# Editing a minibinder against UPF0260 protein CMQ11_06100

The target was UPF0260 protein CMQ11_06100, from unclassified Gammaproteobacteria.

Target sequence: MYAANVRGYRKVSFWKEKTLLEMTQGEWESLCDGCARCCLHKLQDLETDLVYYTSVACQYLDQDTCRCQNYKQRHELVPSCVILKPSHMEEYSWLPDTCAYRLIHEGKELFWWHHLVSGRDDTVHEANISVNGKCISETHVHPDDFEENIIKWVEQ

Starting binder, 74 residues: RPPAVEILDRVERIDDDGDLYRAVIVRDREGRVNEATARPRPDDPNRYRVYVYDPESQGPIIRFTTITAEDLFQ

The predicted pose of the binder on its target:
């Protein structure tokens, strides 16, 4: 019996074989599904700890591409912008329930529309997961009005 | 579970447009003291939304709690 061929080792399935801590930087960055849901402003009820997402997006989000315009400098431009760390995943319970980082941390599978599963970068948009066409820039909304913009299509 | 905030004081302020608004001085569960504007809820005239600044928040999250008119106008 011959050993399994190269195809049988499935190198492209690293997210099934590795914990988040074991991933290379390139593997870690590739987990992002490009949905941009985490760039939406959130309200947290201190009595229940529930997090409500709004349709109000960070001003640096390119709403056509769903990518941050200043990704490398995002923390300097927006001090509250979090840089996710694999060692701190318990701190990110506010992440959208579809986020790949959360799914992998919880031992769940990636959805069919995730580019690592589908092989295509646009399936997150086709599945209506991304914020494309569904948000308004924070530059047009006063913070006192964020609660008027609470949405139901993103949940923690 | 303890209440999200302890009301330390109730104040009336005048905004830049000259309009009166009500604020509360609150202490959160971490002991931090903040002033927060009390905004009436449209669905219940006896309830007020209070937005609490948390400089340690992760991501663009604004935290809030709700107090009663009794608490506000005491």
């Amino acid at each position: 019996m011959y050993a399994a061929n190269v195809r049988g080792y499935r190198k492209v399935s690293f997210w099934k074989e590795k914990t988040l801590l074991e991933m290379t930087q390139g593997e870690w960055e590739s987990l992002c599904d490009g949905c941009a849901r985490c760039c939406l402003h959130k309200l947290q009820d201190l009595e229940t700890d529930l997090v409500y997402y709004t349709s109000v997006a960070c001003q640096y989000l390119d709403q056509d591409t769903c990518r941050c315009q200043n990704y490398k400098q995002r923390h300097e431009l927006v001090p509250s912008c979090v840089i996710l760390k694999p060692s701190h995943m318990e701190e990110y319970s506010w992440l959208p329930d579809t986020c790949a980082y959360r799914l992998i941390h919880e031992g769940k599978e990636l959805f069919w529309w995730h580019h690592l599963v589908s092989g295509r970068d646009d399936t997150v948009h086709e599945a209506n997961i991304s914020v494309n066409g569904k948000c308004i820039s924070e530059t047009h909304v006063h913070p006192d009005d964020f609660e008027e913009n609470i949405i139901k299509w993103v949940e923690q | 579970r303890p209440p999200a905030v302890e009301i330390l004081d109730r104040v009336e302020r005048i905004d830049d447009d000259g309009d009166l608004y009500r604020a509360v001085i609150v202490r959160d569960r971490e002991g931090r003291v903040n002033e927060a504007t009390a905004r009436p809820r449209p669905d219940d005239p006896n309830r007020y939304r209070v937005y609490v600044y948390d400089p340690e928040s992760q991501g663009p999250i604004i935290r809030f709690t709700t107090i009663t008119a009794e608490d506000l106008f005491q």

All structures and binding outcomes here were computed, and only experiments could confirm them.

## 1. Threonine 65 to tyrosine

In the starting binder, Thr65 sat on the fifth strand and hydrogen-bonded to the target's Glu47. Carrying tyrosine there, the binder formed a weaker predicted interaction, so the starting design remained the current lead.

Tyr65 lost that bond and only grazed target Leu46, whose backbone also lost a hydrogen bond from binder Arg29. The large ring probably could not place its hydroxyl where threonine had.

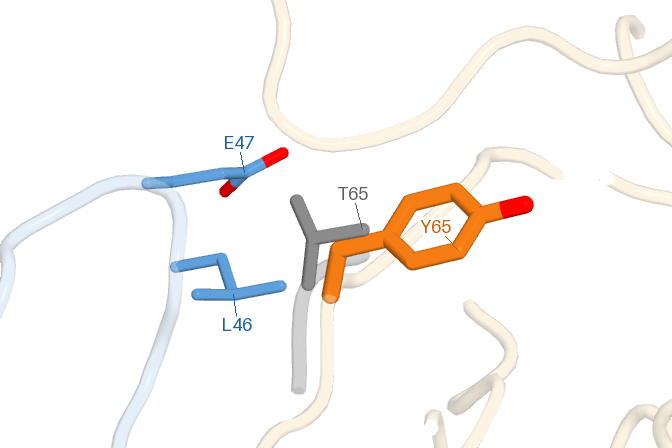
Threonine 65 to tyrosine, with the old side chain in gray, the new one in orange, and target Leu46 and Glu47 in blue. Each close-up shows one of several predicted models, with close polar atoms joined by dashes; the description keeps to bonds found in a majority of the models.

## 2. Tyrosine 21 to phenylalanine and tyrosine 51 to arginine

Binder Tyr21, on the second strand, had no lasting target contact, while Tyr51, on the fourth, hydrogen-bonded to target Glu147. The prediction classified the pair as affinity-neutral, and neither edit was kept.

Arg51 formed salt bridges with target Asp144 and Glu147 and bonded to the backbone of Pro143; Phe21 stayed uninvolved. The cost of stripping water from the charges may have offset the new pairings.

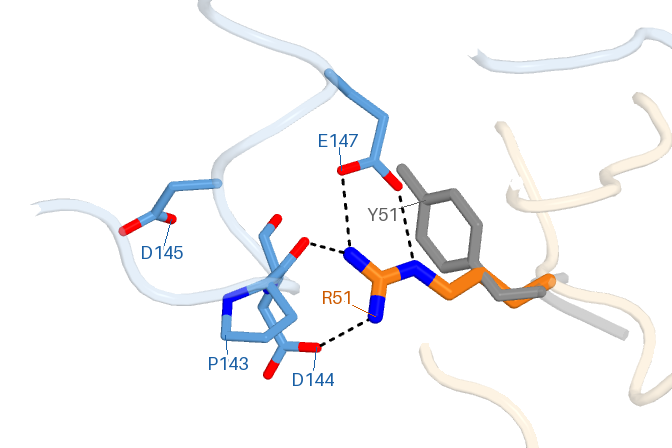
Tyrosine 51 to arginine, beside target Pro143, Asp144, Asp145 and Glu147.

## 3. Arginine 1 to glutamate

At the binder's N-terminus, Arg1 made a salt bridge with target Asp49. Reversing its charge was expected to leave binding about as it was, and the current lead stood.

Glu1 only brushed target Glu47, and binder Val52 lost its contact with target Leu46. Chain ends are often mobile, which may have made the original bridge worth little.

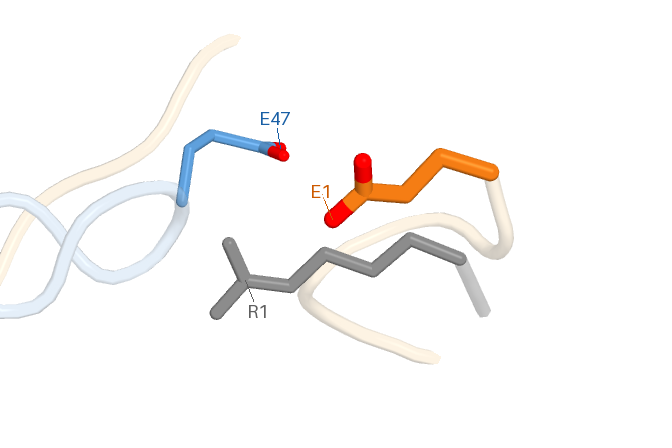
Arginine 1 to glutamate near target Glu47, with the old binder laid onto the new pose.

## 4. Proline 60 to glutamine

Binder Pro60, in the loop before the fifth strand, rested against target His41 and Lys42 and shared a backbone hydrogen bond with the latter. The modelled consequence of glutamine for complex formation was a gain, and this variant became the current lead.

Gln60 kept the backbone bond, added another to target Ser80, hydrogen-bonded to His41 and lay against His41 and Val78. The backbone of binder Gly59 also bonded to target Lys42. Proline lacks an amide hydrogen and restricts the chain, so removing it plausibly let the loop pair more fully with the target.

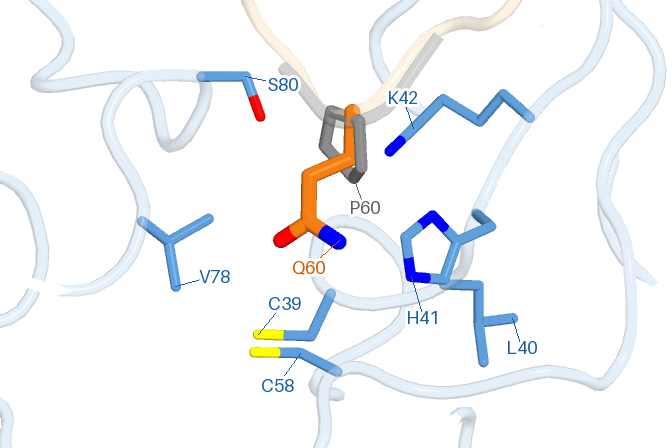
Proline 60 to glutamine, among target His41, Lys42, Val78 and Ser80.

## 5. Glutamine 60 to valine

The side chain of binder Gln60 reached target His41 and Val78. Given valine instead, the binder was predicted to bind about as well, and glutamine stayed.

Val60 still touched target His41 and kept the backbone bonds to Lys42 and Ser80, but lost the side-chain hydrogen bond and the Val78 contact. This suggested that the earlier gain owed more to the backbone than to glutamine's amide.

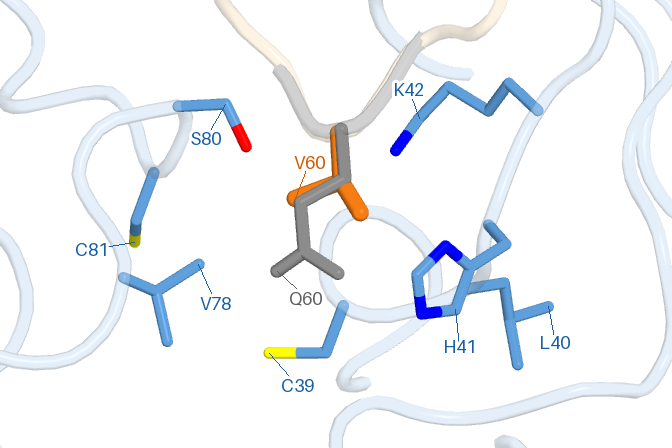
Glutamine 60 to valine, with target His41, Lys42, Val78 and Ser80.

## 6. Phenylalanine 64 to tryptophan

On the binder's fifth strand, Phe64 lay against target Leu43, Gln44 and Asp45, pairing its backbone with Gln44 and Leu46. The tryptophan variant was annotated as lowering predicted affinity and was dropped.

Trp64 preserved the pairing and reached target Tyr52 and Glu147, but no longer packed against Gln44. The larger ring probably fitted less comfortably, despite its longer reach.

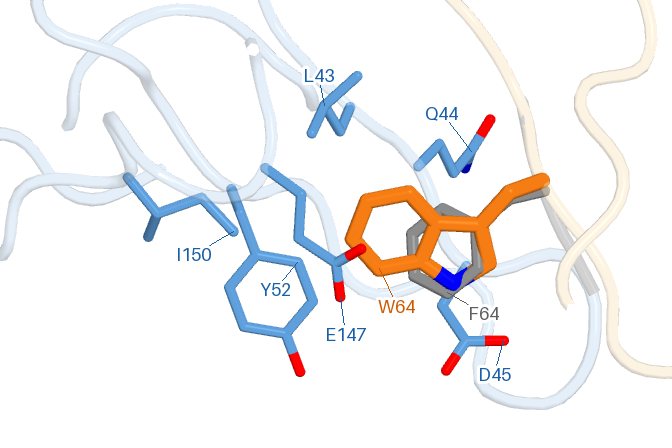
Phenylalanine 64 to tryptophan, with target Leu43, Gln44, Asp45, Tyr52 and Glu147.

## 7. Alanine 4 to asparagine and arginine 41 to asparagine

Both positions lay in binder loops. Ala4 touched target Leu46 and bonded through its backbone to Glu47, while Arg41 bridged to target Glu147. With both asparagines, the modelled interaction roughly matched that of the current lead, which was retained.

Asn4 engaged the same two target residues, and Asn41 engaged none. Among other shifts, binder Arg39 picked up a bridge to target Glu147, perhaps compensating, while binder Arg1, Arg29 and Val52 lost contacts.

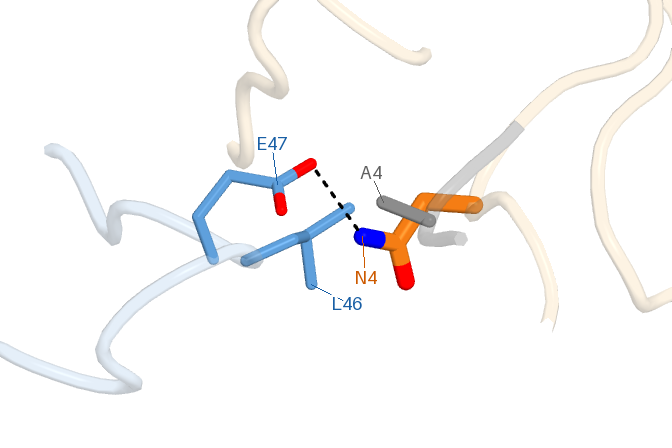
Alanine 4 to asparagine, next to target Leu46 and Glu47.

## 8. Arginine 1 to glutamate and arginine 63 to isoleucine

Binder Arg1 paired with target Asp49, and Arg63, on the fifth strand, hydrogen-bonded to target Gln44 and leaned on Leu46. The computed classification was strongly affinity-reducing, and both edits were discarded.

Ile63 still touched target Leu46 but could not make the bond to Gln44. Glu1 had no stable partner, and binder Arg29 and Thr65 lost hydrogen bonds too. Because the position 1 edit had been neutral alone in the starting design, losing Arg63 was the likelier cause, though that edit was never tested separately.

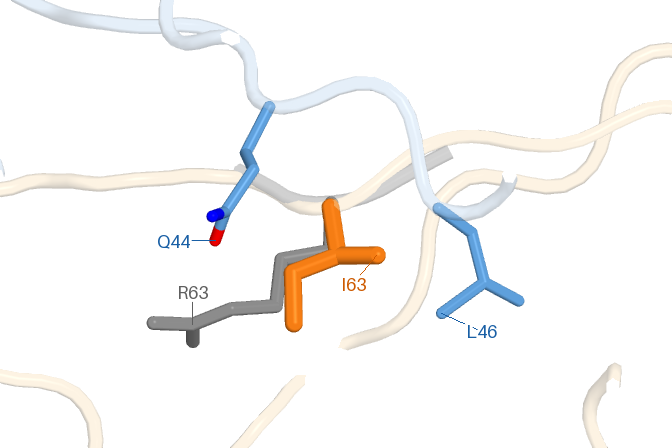
Arginine 63 to isoleucine, beside target Gln44 and Leu46.

## 9. Isoleucine 7 to valine and serine 57 to leucine

Ile7, on the binder's first strand, made no persistent target contact, and the loop residue Ser57 only skimmed target Ser80. Together the edits were expected to improve binding, and both entered the current lead.

The new side chains touched no more than the old ones. Elsewhere, binder Arg29 traded its bond to target Leu46 for a salt bridge with Glu47, binder Gln60 settled against target Ser80, and binder Thr65 against target Leu46. The bridges from binder Arg1 and Arg41 disappeared. A subtle repositioning may have helped, but neither edit could be credited alone.

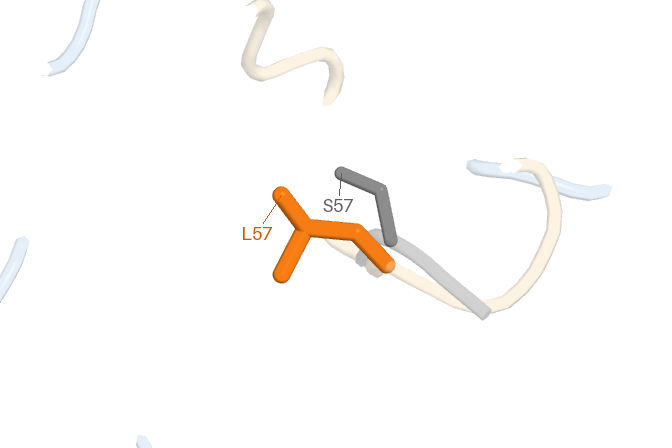
Serine 57 to leucine, with no target residue near enough to draw.

## 10. Arginine 47 to serine

Arg47, on the binder's fourth strand, had no regular partner on the target. For complex formation, serine meant a predicted loss, so arginine stayed.

Ser47 had no partner either, and the contacts did not explain the result. Weaker long-range attraction to the target's acidic residues was one possibility.

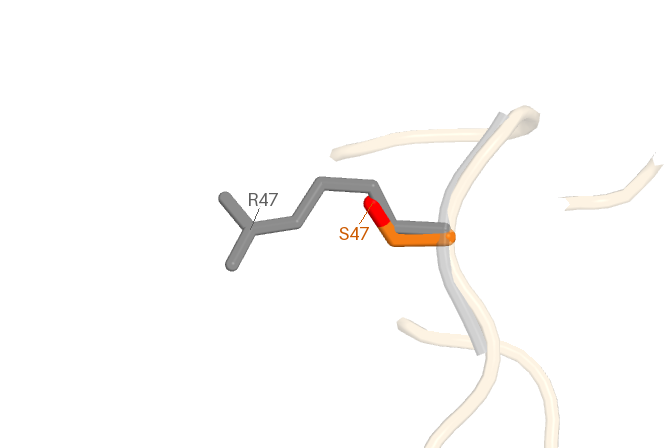
Arginine 47 to serine, with no target residue within drawing range.

## 11. Glutamine 60 to tryptophan and isoleucine 62 to glutamine

Binder Gln60 contacted target His41, Val78 and Ser80, while Ile62, on the fifth strand, nestled against target Leu43 and Phe146. Given both edits, the binder was predicted to bind far worse, and neither was carried forward.

Trp60 spread onto target Cys39, Cys58 and Glu138 but lost the hydrogen bond to His41. Gln62 kept its contact with target Phe146 and lost Leu43. Backbone pairing survived at both positions. A polar amide on a hydrophobic patch, an oversized ring in the loop, or both could have been responsible.

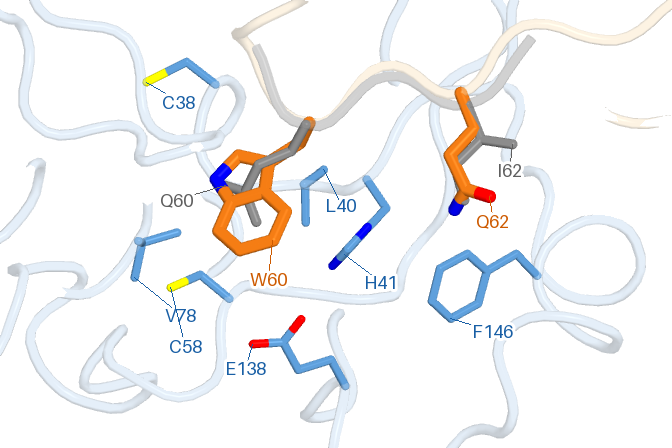
Glutamine 60 to tryptophan and isoleucine 62 to glutamine, with target His41, Cys58, Val78, Glu138 and Phe146.

## 12. Arginine 41 to leucine

In the current lead, the binder's loop residue Arg41 no longer held the target steadily. The leucine variant was annotated as preserving predicted affinity and was not adopted.

Leu41 was equally unengaged, while binder Arg39 gained a bridge to target Glu147. As in variant 7, arginine seemed dispensable at position 41.

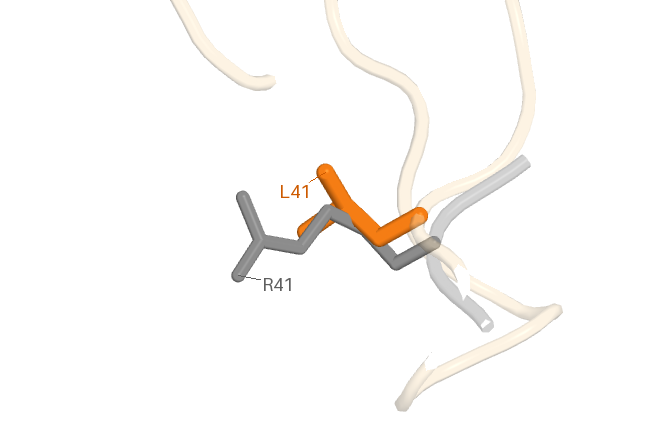
Arginine 41 to leucine, with no target residue close enough to show.

## 13. Isoleucine 61 to lysine

Ile61, on the binder's fifth strand, packed against target Lys42 and Trp94. Carrying lysine, the binder formed a weaker computed interaction than the current lead, and the edit was set aside.

Lys61 touched the same two residues, so the difference probably lay in chemistry. It put a positive charge beside target Lys42 and offered Trp94 a flexible chain in place of a compact hydrophobic one.

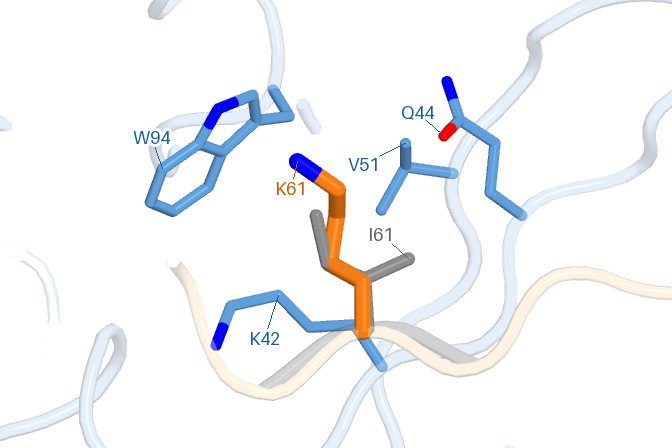
Isoleucine 61 to lysine, among target Lys42, Gln44, Val51 and Trp94.

## 14. Glutamine 60 to isoleucine

Binder Gln60 hydrogen-bonded to target His41 and also lay against Val78 and Ser80. The prediction classified isoleucine as affinity-reducing, and glutamine remained.

Ile60 kept both backbone bonds and touched target Cys39 and His41, but gave up the side-chain bond and the packing against Val78 and Ser80. Valine had lacked that bond without penalty in an earlier lead, so isoleucine's extra bulk on a branched side chain, or the altered loop around it, seemed a likelier explanation.

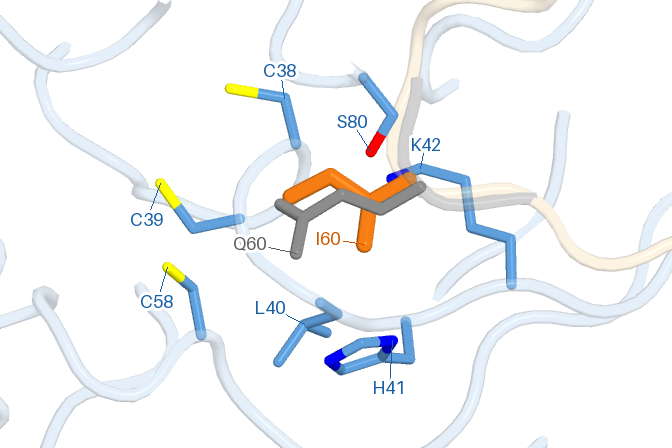
Glutamine 60 to isoleucine, with target Cys39, His41, Lys42 and Ser80.

## 15. Phenylalanine 64 to tyrosine

The ring of binder Phe64 now contacted target Tyr52 as well as Leu43, Gln44 and Asp45. Adding a hydroxyl was expected to weaken binding, and the current lead was unchanged.

Tyr64 held the backbone pairing but lost touch with target Tyr52. Together with the tryptophan result, this suggested a site with little tolerance for a larger or more polar ring.

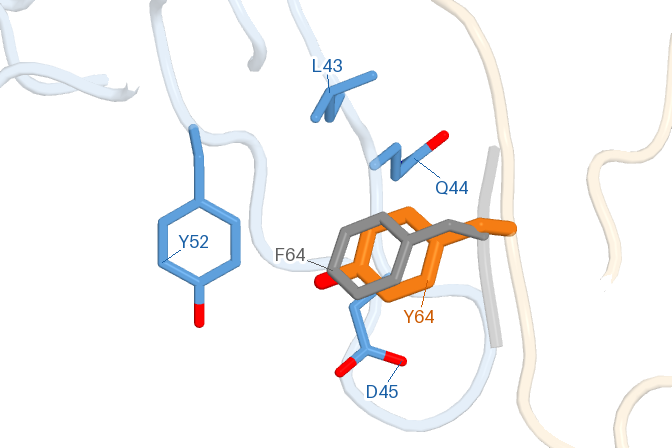
Phenylalanine 64 to tyrosine, beside target Leu43, Gln44, Asp45 and Tyr52.

## 16. Leucine 57 to valine and glutamine 60 to isoleucine

Binder Leu57 lightly brushed target Ser80, while Gln60 engaged target His41, Val78 and Ser80. The pair's modelled effect on complex formation was a loss, and neither edit was kept.

Val57 stayed marginal, and Ile60 repeated its contacts from variant 14. Isoleucine alone had already lowered predicted binding, so it probably did so again, and valine did not rescue it.

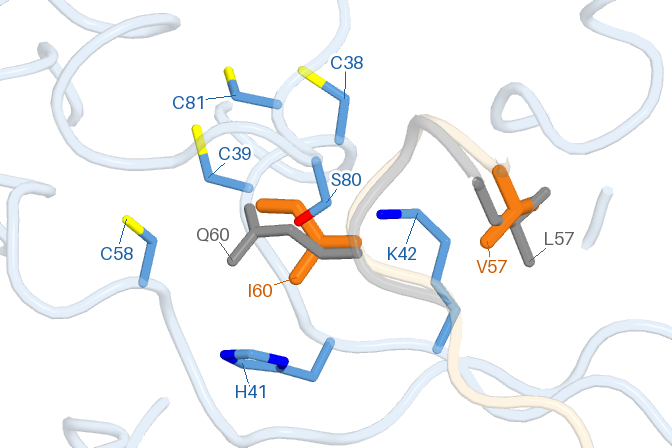
Leucine 57 to valine and glutamine 60 to isoleucine, with target Cys39, His41, Lys42 and Ser80.

## 17. Arginine 22 to tyrosine

Arg22, on the binder's second strand, made no sustained contact with the target. Given tyrosine there, the binder was predicted to bind better, and this variant became the current lead.

Tyr22 also stayed off the interface. However, binder Thr37 now met target Asp144 and binder Ile62 reached target Pro143, while Gln60 lost its backbone bond to target Ser80. The effect appeared indirect, perhaps an adjustment of the binder's sheet, but the contacts did not establish a cause.

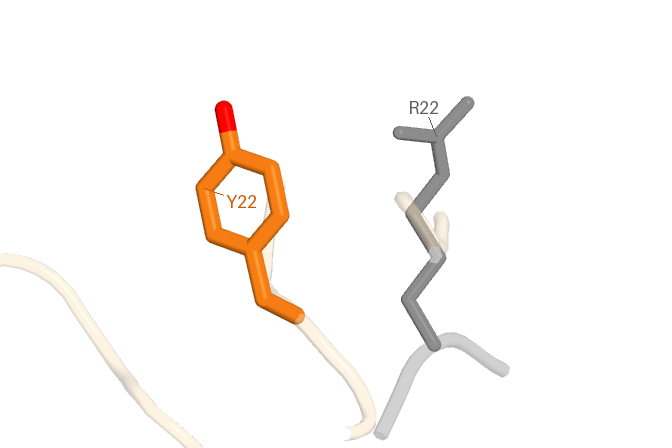
Arginine 22 to tyrosine, with the old binder laid onto the new pose and no target residue near enough to draw.

## What the predictions favored

Variant 17 was the best design overall, ranking far above the start with a confidently predicted interface. It carried isoleucine 7 to valine, arginine 22 to tyrosine, serine 57 to leucine and proline 60 to glutamine.

Final sequence: RPPAVEVLDRVERIDDDGDLYYAVIVRDREGRVNEATARPRPDDPNRYRVYVYDPELQGQIIRFTTITAEDLFQ

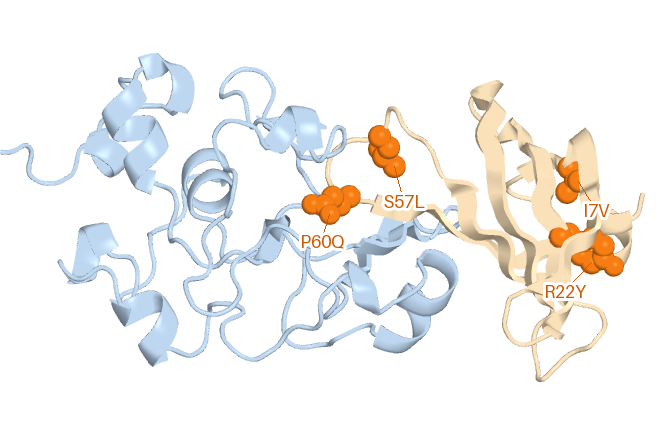
The whole final complex, with the target in pale blue, the binder in pale orange and side chains that differ from the start as orange spheres.

The modelled interface centered on binder residues 60 to 64, whose backbone paired with target Lys42, Gln44 and Leu46. At position 60, the predictions favored glutamine over proline or isoleucine, with valine comparable where tested. The best design placed hydrophobic Ile61 against target Lys42 and Trp94, and Ile62 against target Leu43, Pro143 and Phe146. Arg63 supplied a hydrogen bond to target Gln44, though the evidence for positions 62 and 63 came only from paired edits. A plain phenyl ring suited position 64, and compact threonine beat tyrosine at 65.

Alongside this strand, the binder's polar and basic Thr37, Arg39, Arg49, Tyr51 and Tyr53 met target Asp144 and Glu147, and binder Arg29 paired with target Glu47. Binder positions 1 and 41 were forgiving, whereas Tyr22, Arg47 and the Val7 and Leu57 pair were favored despite little or no direct contact.

The predictions argued against proline at binder position 60, lysine at 61 and larger rings at 64 or 65, and more tentatively against a polar residue at 62 or a purely hydrophobic one at 63.